Client: An aspartate on a helix of the bacterial Killer suppression protein sits among alanines, arginines and a nearby leucine, facing a 66-residue minibinder.

Target sequence: MDIIFKTKKFQKLCNSEVELIKKFGKTCARKIRARLDDLQAAETLEALRTLPGRCHGLKGDRKNQLSLDVEQPLRLIFEPSNLDIKRKNDGGLDWSSVNEIRVIGVEDTHD

Starting design: MEESIEELEAELAALADDLGMSPELRRIFAKMARLARSGDGPRARRLRARLREYIAWLRRQRRARA

Computed backbone of the complex, before any changes:
Amino acid sequence: MDIIFKTKKFQKLCNSEVELIKKFGKTCARKIRARLDDLQAAETLEALRTLPGRCHGLKGDRKNQLSLDVEQPLRLIFEPSNLDIKRKNDGGLDWSSVNEIRVIGVEDTHD
Amino acid sequence: MEESIEELEAELAALADDLGMSPELRRIFAKMARLARSGDGPRARRLRARLREYIAWLRRQRRARA
């Protein structure tokens, strides 16, 4: 999929292995990069259902945002950036219609 | 001791067949392998390492089904 970043700050961070390790540590930085490589290699979001990282949608005010596990408790957060995103009859996101994503950042979740 | 990209691809294909993996997952492996062949730079080395991680992950999935 095509990947864009919400902020240039986070984009620059992900493009520097040294800075990513400095901020998140070696293990978390490796997982962040692995998730980004998976997302880039996938044709649509649907492919992420079967990959490591328990890709799933967020709830409430963050509906339409998605989470991938990195180093617990941290998650990689992203959203669809397609202009013509489709929904299923139940109102859920049609993951097979998503081929462009916007990376938001890495967040500590309380789950 | 390091496997060639061809050996990594063959192992991934065999594991994907054993586990009945989707065409989407197989295309991910094929794309990573194609990009890993294109040079010896940091990206190519990282993608080869990612393919080895997938092999380990799929072997764990196969053992869990036993």

How should I read the results?

Consultant: Every structure and every change in binding is a computational prediction, not an observation.

Client: Binder Leu35, in helix 2, has no steady target contact. What does L35M do to binding?

Consultant: It strengthens predicted binding and is carried forward. Met35 packs against target Gln40, probably helped by its longer reach, and binder Ile28 gains contact with target Ala47 and Leu51.

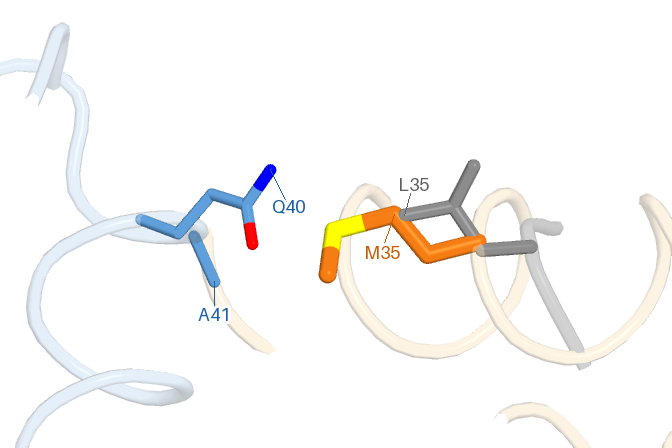
L35M with target Gln40 and Ala41; the old side chain is gray, the new one orange and target residues blue. Dashes in these pictures mark polar contacts in a single prediction; only those that persist from model to model count as bonds in the text.

Client: Binder Met32 rests against target Asp37 and Ala41. Is M32L favourable?

Consultant: It is predicted to be neutral, so Met32 stays. Leucine touches the same residues, which may explain the tie, although some contacts elsewhere lapse.

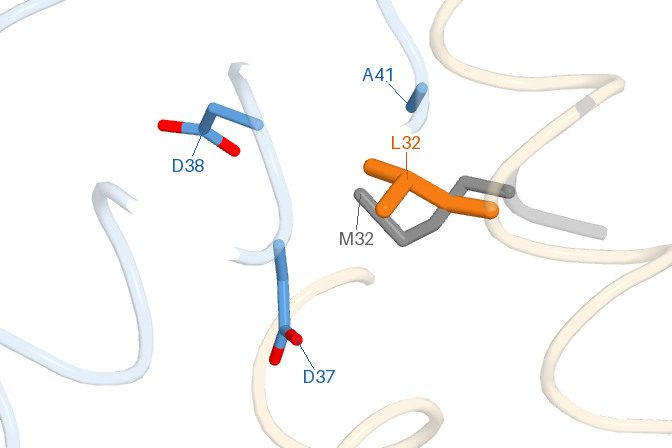
M32L beside target Asp37, Asp38 and Ala41.

Client: Binder Ile28 touches target Ala41, Ala42, Ala47 and Leu51. What is the expected outcome of I28F?

Consultant: Improved binding is expected, making L35M+I28F the best design so far. Phe28 keeps those partners and adds target Asp38, so the ring seems to fill this largely nonpolar patch better. Among shifts elsewhere, binder Arg43 gains a hydrogen bond to target Gln40.

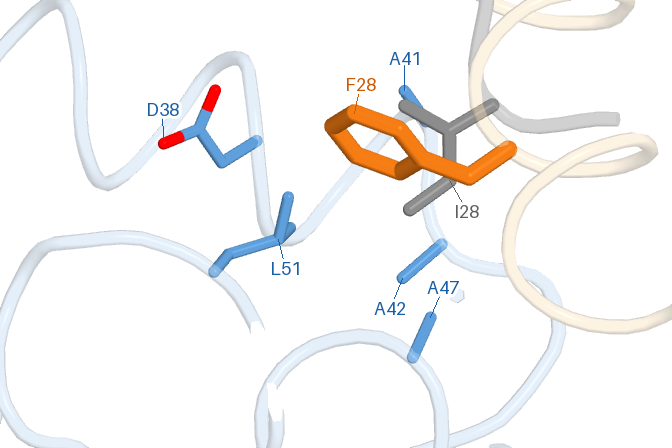
I28F among target Asp38, Ala41, Ala42, Ala47 and Leu51.

Client: Ala66, at the binder's tail, makes no lasting target contact. Does A66Q retain, exceed or fall short of the best design so far?

Consultant: It retains the predicted binding and is not adopted. Glutamine finds no steady partner either, presumably being too distant.

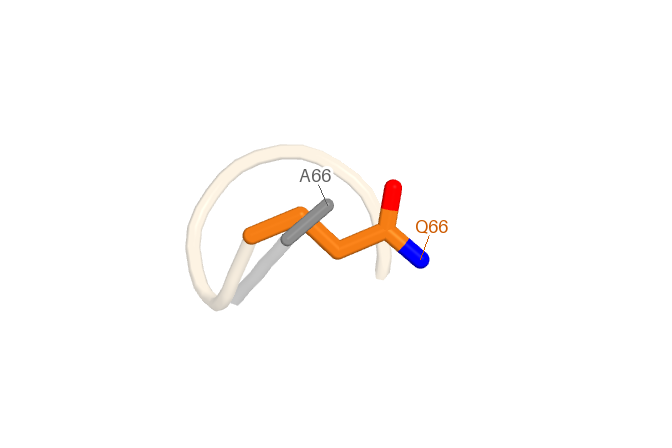
A66Q, with no target residue close enough to draw.

Client: Binder Ser22 lies in a loop, also without steady contact. Would swapping to S22P improve the design?

Consultant: No, it is modelled as a lateral change, and serine stays. Proline adds no contact, and the loop apparently tolerates its rigidity.

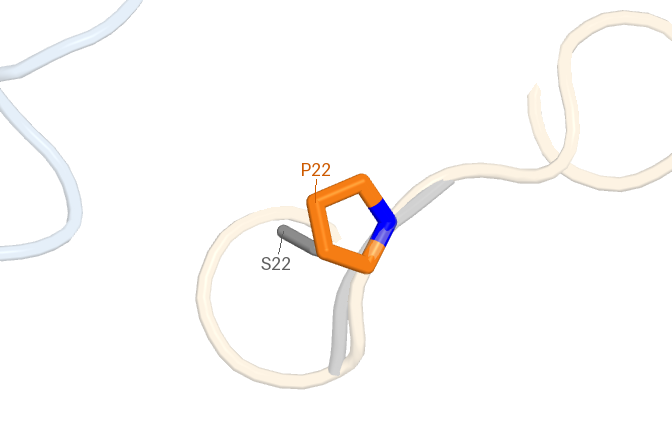
S22P, with no target residue near enough to show.

Client: Binder Arg46, in helix 3, forms a salt bridge with target Asp37 and lies against target Arg33 despite their like charges. Would R46K outcompete the best design so far?

Consultant: No, it is predicted to lose. Lys46 pairs with target Glu17 instead, while binder Arg43 takes over Asp37, close to Arg33. Positive charge alone seems insufficient; arginine's reach and broad tip probably matter.

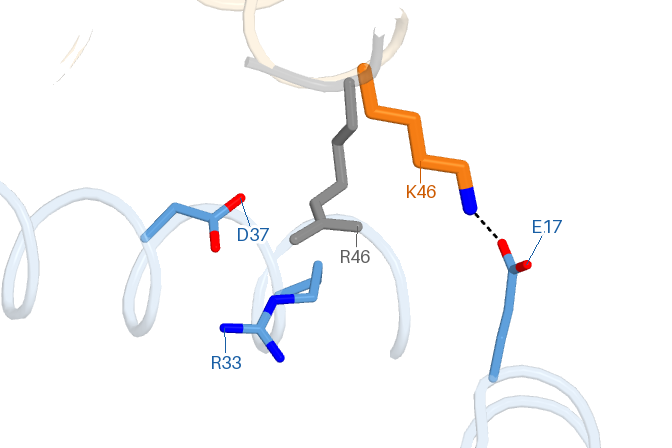
R46K with target Glu17, Arg33 and Asp37.

Client: Binder Tyr54 hydrogen-bonds to target Asp38 and packs against it, Leu51 and Pro52. What does Y54N do?

Consultant: It weakens predicted binding. Asn54 keeps the hydrogen bond but loses the packing, suggesting that the ring's cover of the target's nonpolar loop matters.

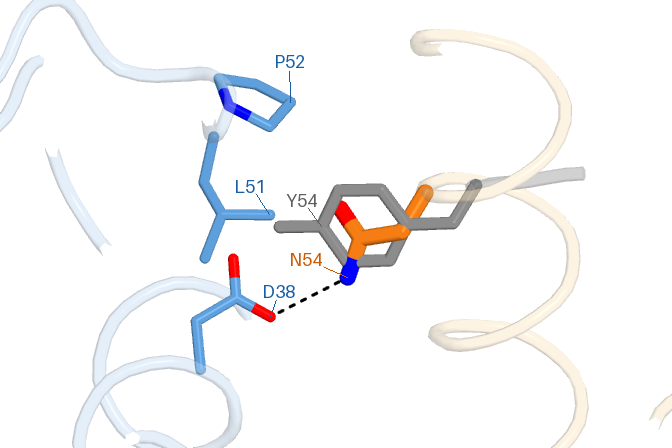
Y54N with target Asp38, Leu51 and Pro52.

Client: Is Y54A, replacing that same tyrosine, a favourable change?

Consultant: No, it is predicted to be strongly unfavourable. Ala54 holds no steady target contact, and losing both the packing and the hydrogen bond is the likely cause.

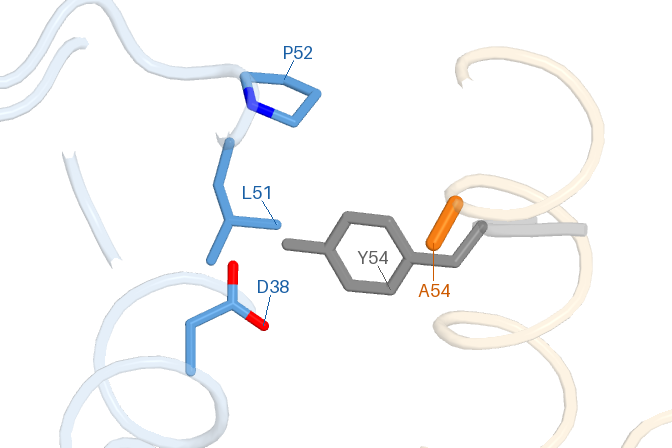
Y54A with target Asp38, Leu51 and Pro52.

Client: Binder Leu25, in helix 2, leans on target Leu51. What is expected of L25F?

Consultant: Diminished binding is expected. Phe25 touches target Thr50 as well as Leu51, but binder Phe28 loses target Ala47 and binder Trp57 loses Leu51. The larger ring may crowd its neighbours.

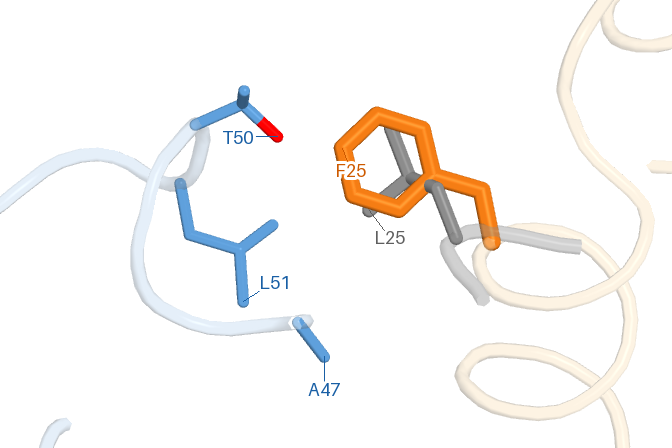
L25F near target Ala47, Thr50 and Leu51.

Client: Binder Glu53 forms a salt bridge with target Arg30. How does E53N compare with the best design so far?

Consultant: It retains the computed binding, and Glu53 stays. Asn53 has no stable partner, so that bridge appears dispensable, as exposed ones often are.

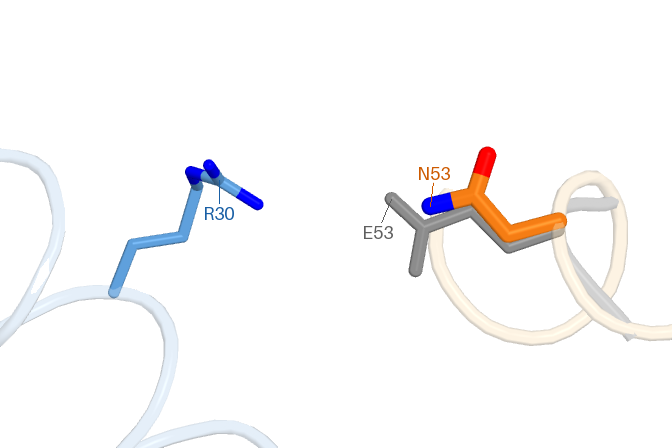
E53N with target Arg30.

Client: Binder Leu47, in helix 3, sits against target Asp37. Would switching to L47R be an improvement?

Consultant: No, a predicted setback. Arg47 forms a salt bridge with Asp37 and a hydrogen bond to target Gln40, but binder Lys31 and Arg43 lose their bonds to Gln40. The new arginine may displace more than it supplies.

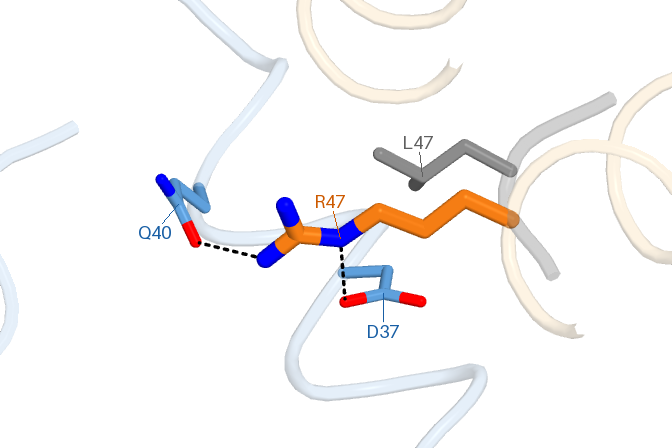
L47R with target Asp37 and Gln40.

Client: Back to binder Tyr54, on target Asp38, Leu51 and Pro52. Would the Y54Q variant outcompete the best design so far?

Consultant: No, it is predicted to lose heavily. Gln54 still hydrogen-bonds to Asp38, again pointing to the missing ring. The contacts don't explain why it fares worse than asparagine.

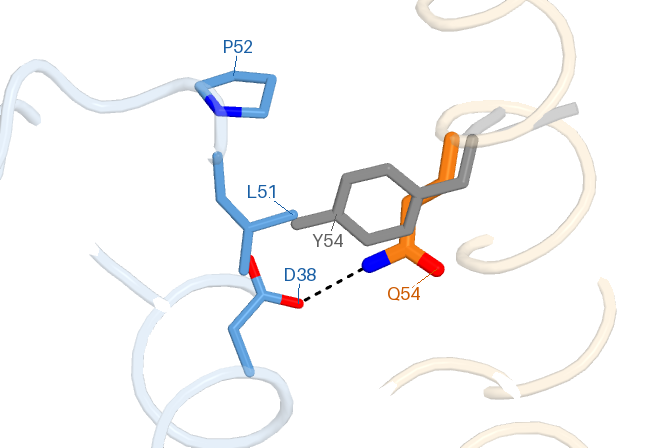
Y54Q with target Asp38, Leu51 and Pro52.

Client: Binder Arg27 lies along target Glu43 and forms a salt bridge with it. What does R27Y do?

Consultant: Nothing notable; predicted binding holds steady, and arginine stays. Tyr27 packs against target Ala42 and Glu43, perhaps offsetting the lost charge pair.

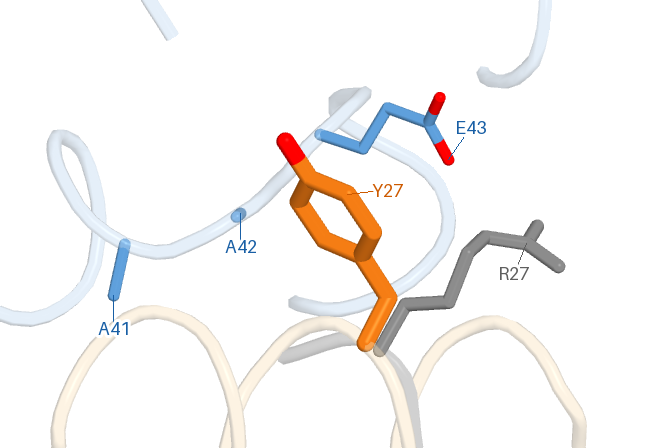
R27Y beside target Ala41, Ala42 and Glu43.

Client: Binder Arg50 forms a salt bridge with target Asp38, touches target Ala34 and sits near the target's like-charged Arg35. Is R50Q favourable?

Consultant: No, the prediction is unfavourable. Gln50 only grazes those residues. Losing the bridge probably costs more than easing the repulsion returns.

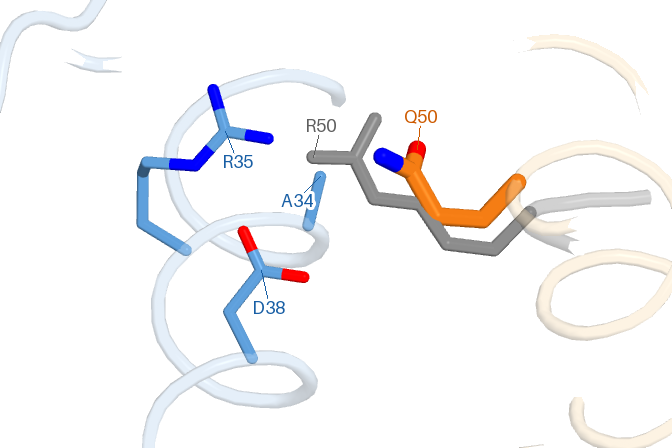
R50Q with target Ala34, Arg35 and Asp38.

Client: Binder Arg46 pairs with target Asp37 beside target Arg33. What is the expected outcome of R46E?

Consultant: Greatly diminished binding is expected. Glu46 forms a salt bridge with Arg33 but sits near target Glu17 and Asp37, whose repulsion likely outweighs that gain.

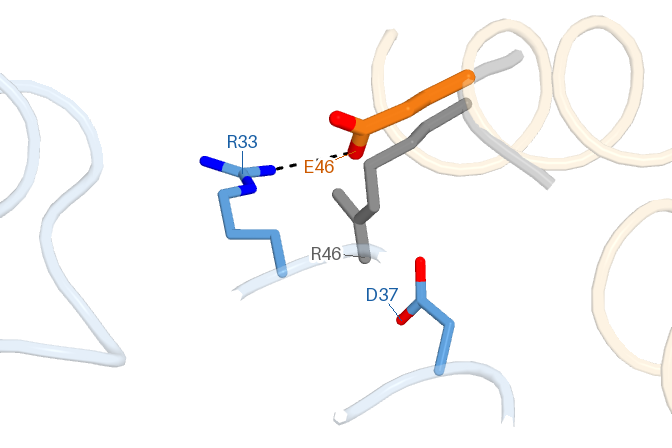
R46E with target Arg33 and Asp37.

Client: Binder Phe29, in helix 2, only brushes target Leu51. Does F29W match, exceed or fall short of the best design so far?

Consultant: It falls far short in predicted binding. Trp29 scarcely meets Leu51 either, but binder Leu25 loses that leucine, binder Phe28 loses target Ala47, and binder Tyr54 loses its hydrogen bond to target Asp38. The extra bulk may disturb how the binder's helices fit together.

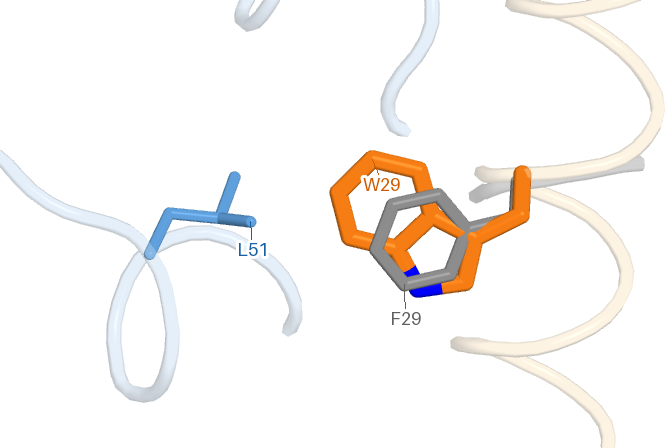
F29W with target Leu51.

Client: With Phe28 in the binder, its Met32 touches only target Ala41. Would M32L improve matters in this setting?

Consultant: No, it is again computed as a lateral change and is not kept. Leu32 preserves the Ala41 contact, though hydrogen bonds to target Gln40 lapse elsewhere. Either nonpolar side chain seems adequate.

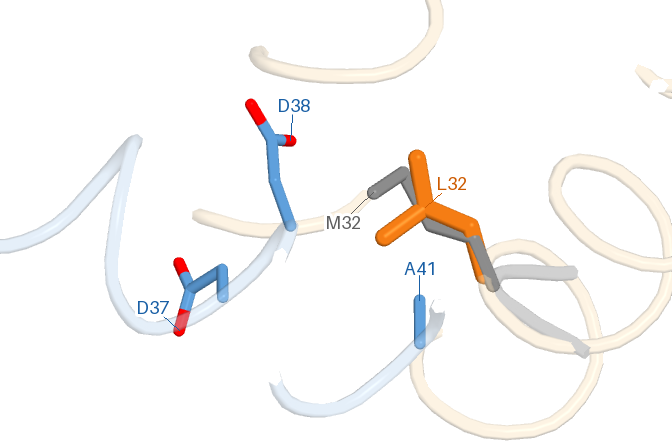
M32L beside target Asp37, Asp38 and Ala41.

Client: Which design is best overall?

Consultant: L35M+I28F, predicted to bind far better than the start, with a confidently modelled interface.

Final sequence: MEESIEELEAELAALADDLGMSPELRRFFAKMARMARSGDGPRARRLRARLREYIAWLRRQRRARA

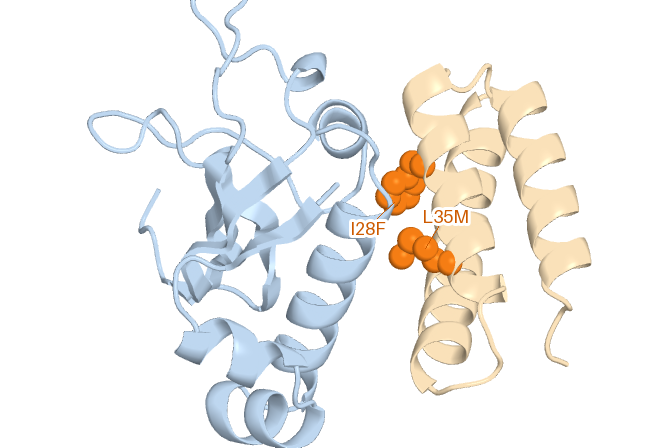
The whole final complex, target pale blue and binder pale orange, with the side chains changed by L35M+I28F as orange spheres.

Client: What does this target want from a binder?

Consultant: The predictions favour nonpolar packing beside positive charge. Binder helix 2 does best with phenylalanine at 28, over target Ala41, Ala42, Ala47 and Leu51, and methionine at 35, reaching target Gln40. In helix 3, they favour arginines at 46 and 50 for target Asp37 and Asp38, and tyrosine at 54, bonding to Asp38 while covering target Leu51 and Pro52.

Binder positions 22, 27, 32, 53 and 66 tolerate the replacements tried. The predictions argue against lysine or especially glutamate at 46, glutamine at 50, arginine at 47, losing the ring at 54, and added bulk at 25 or 29.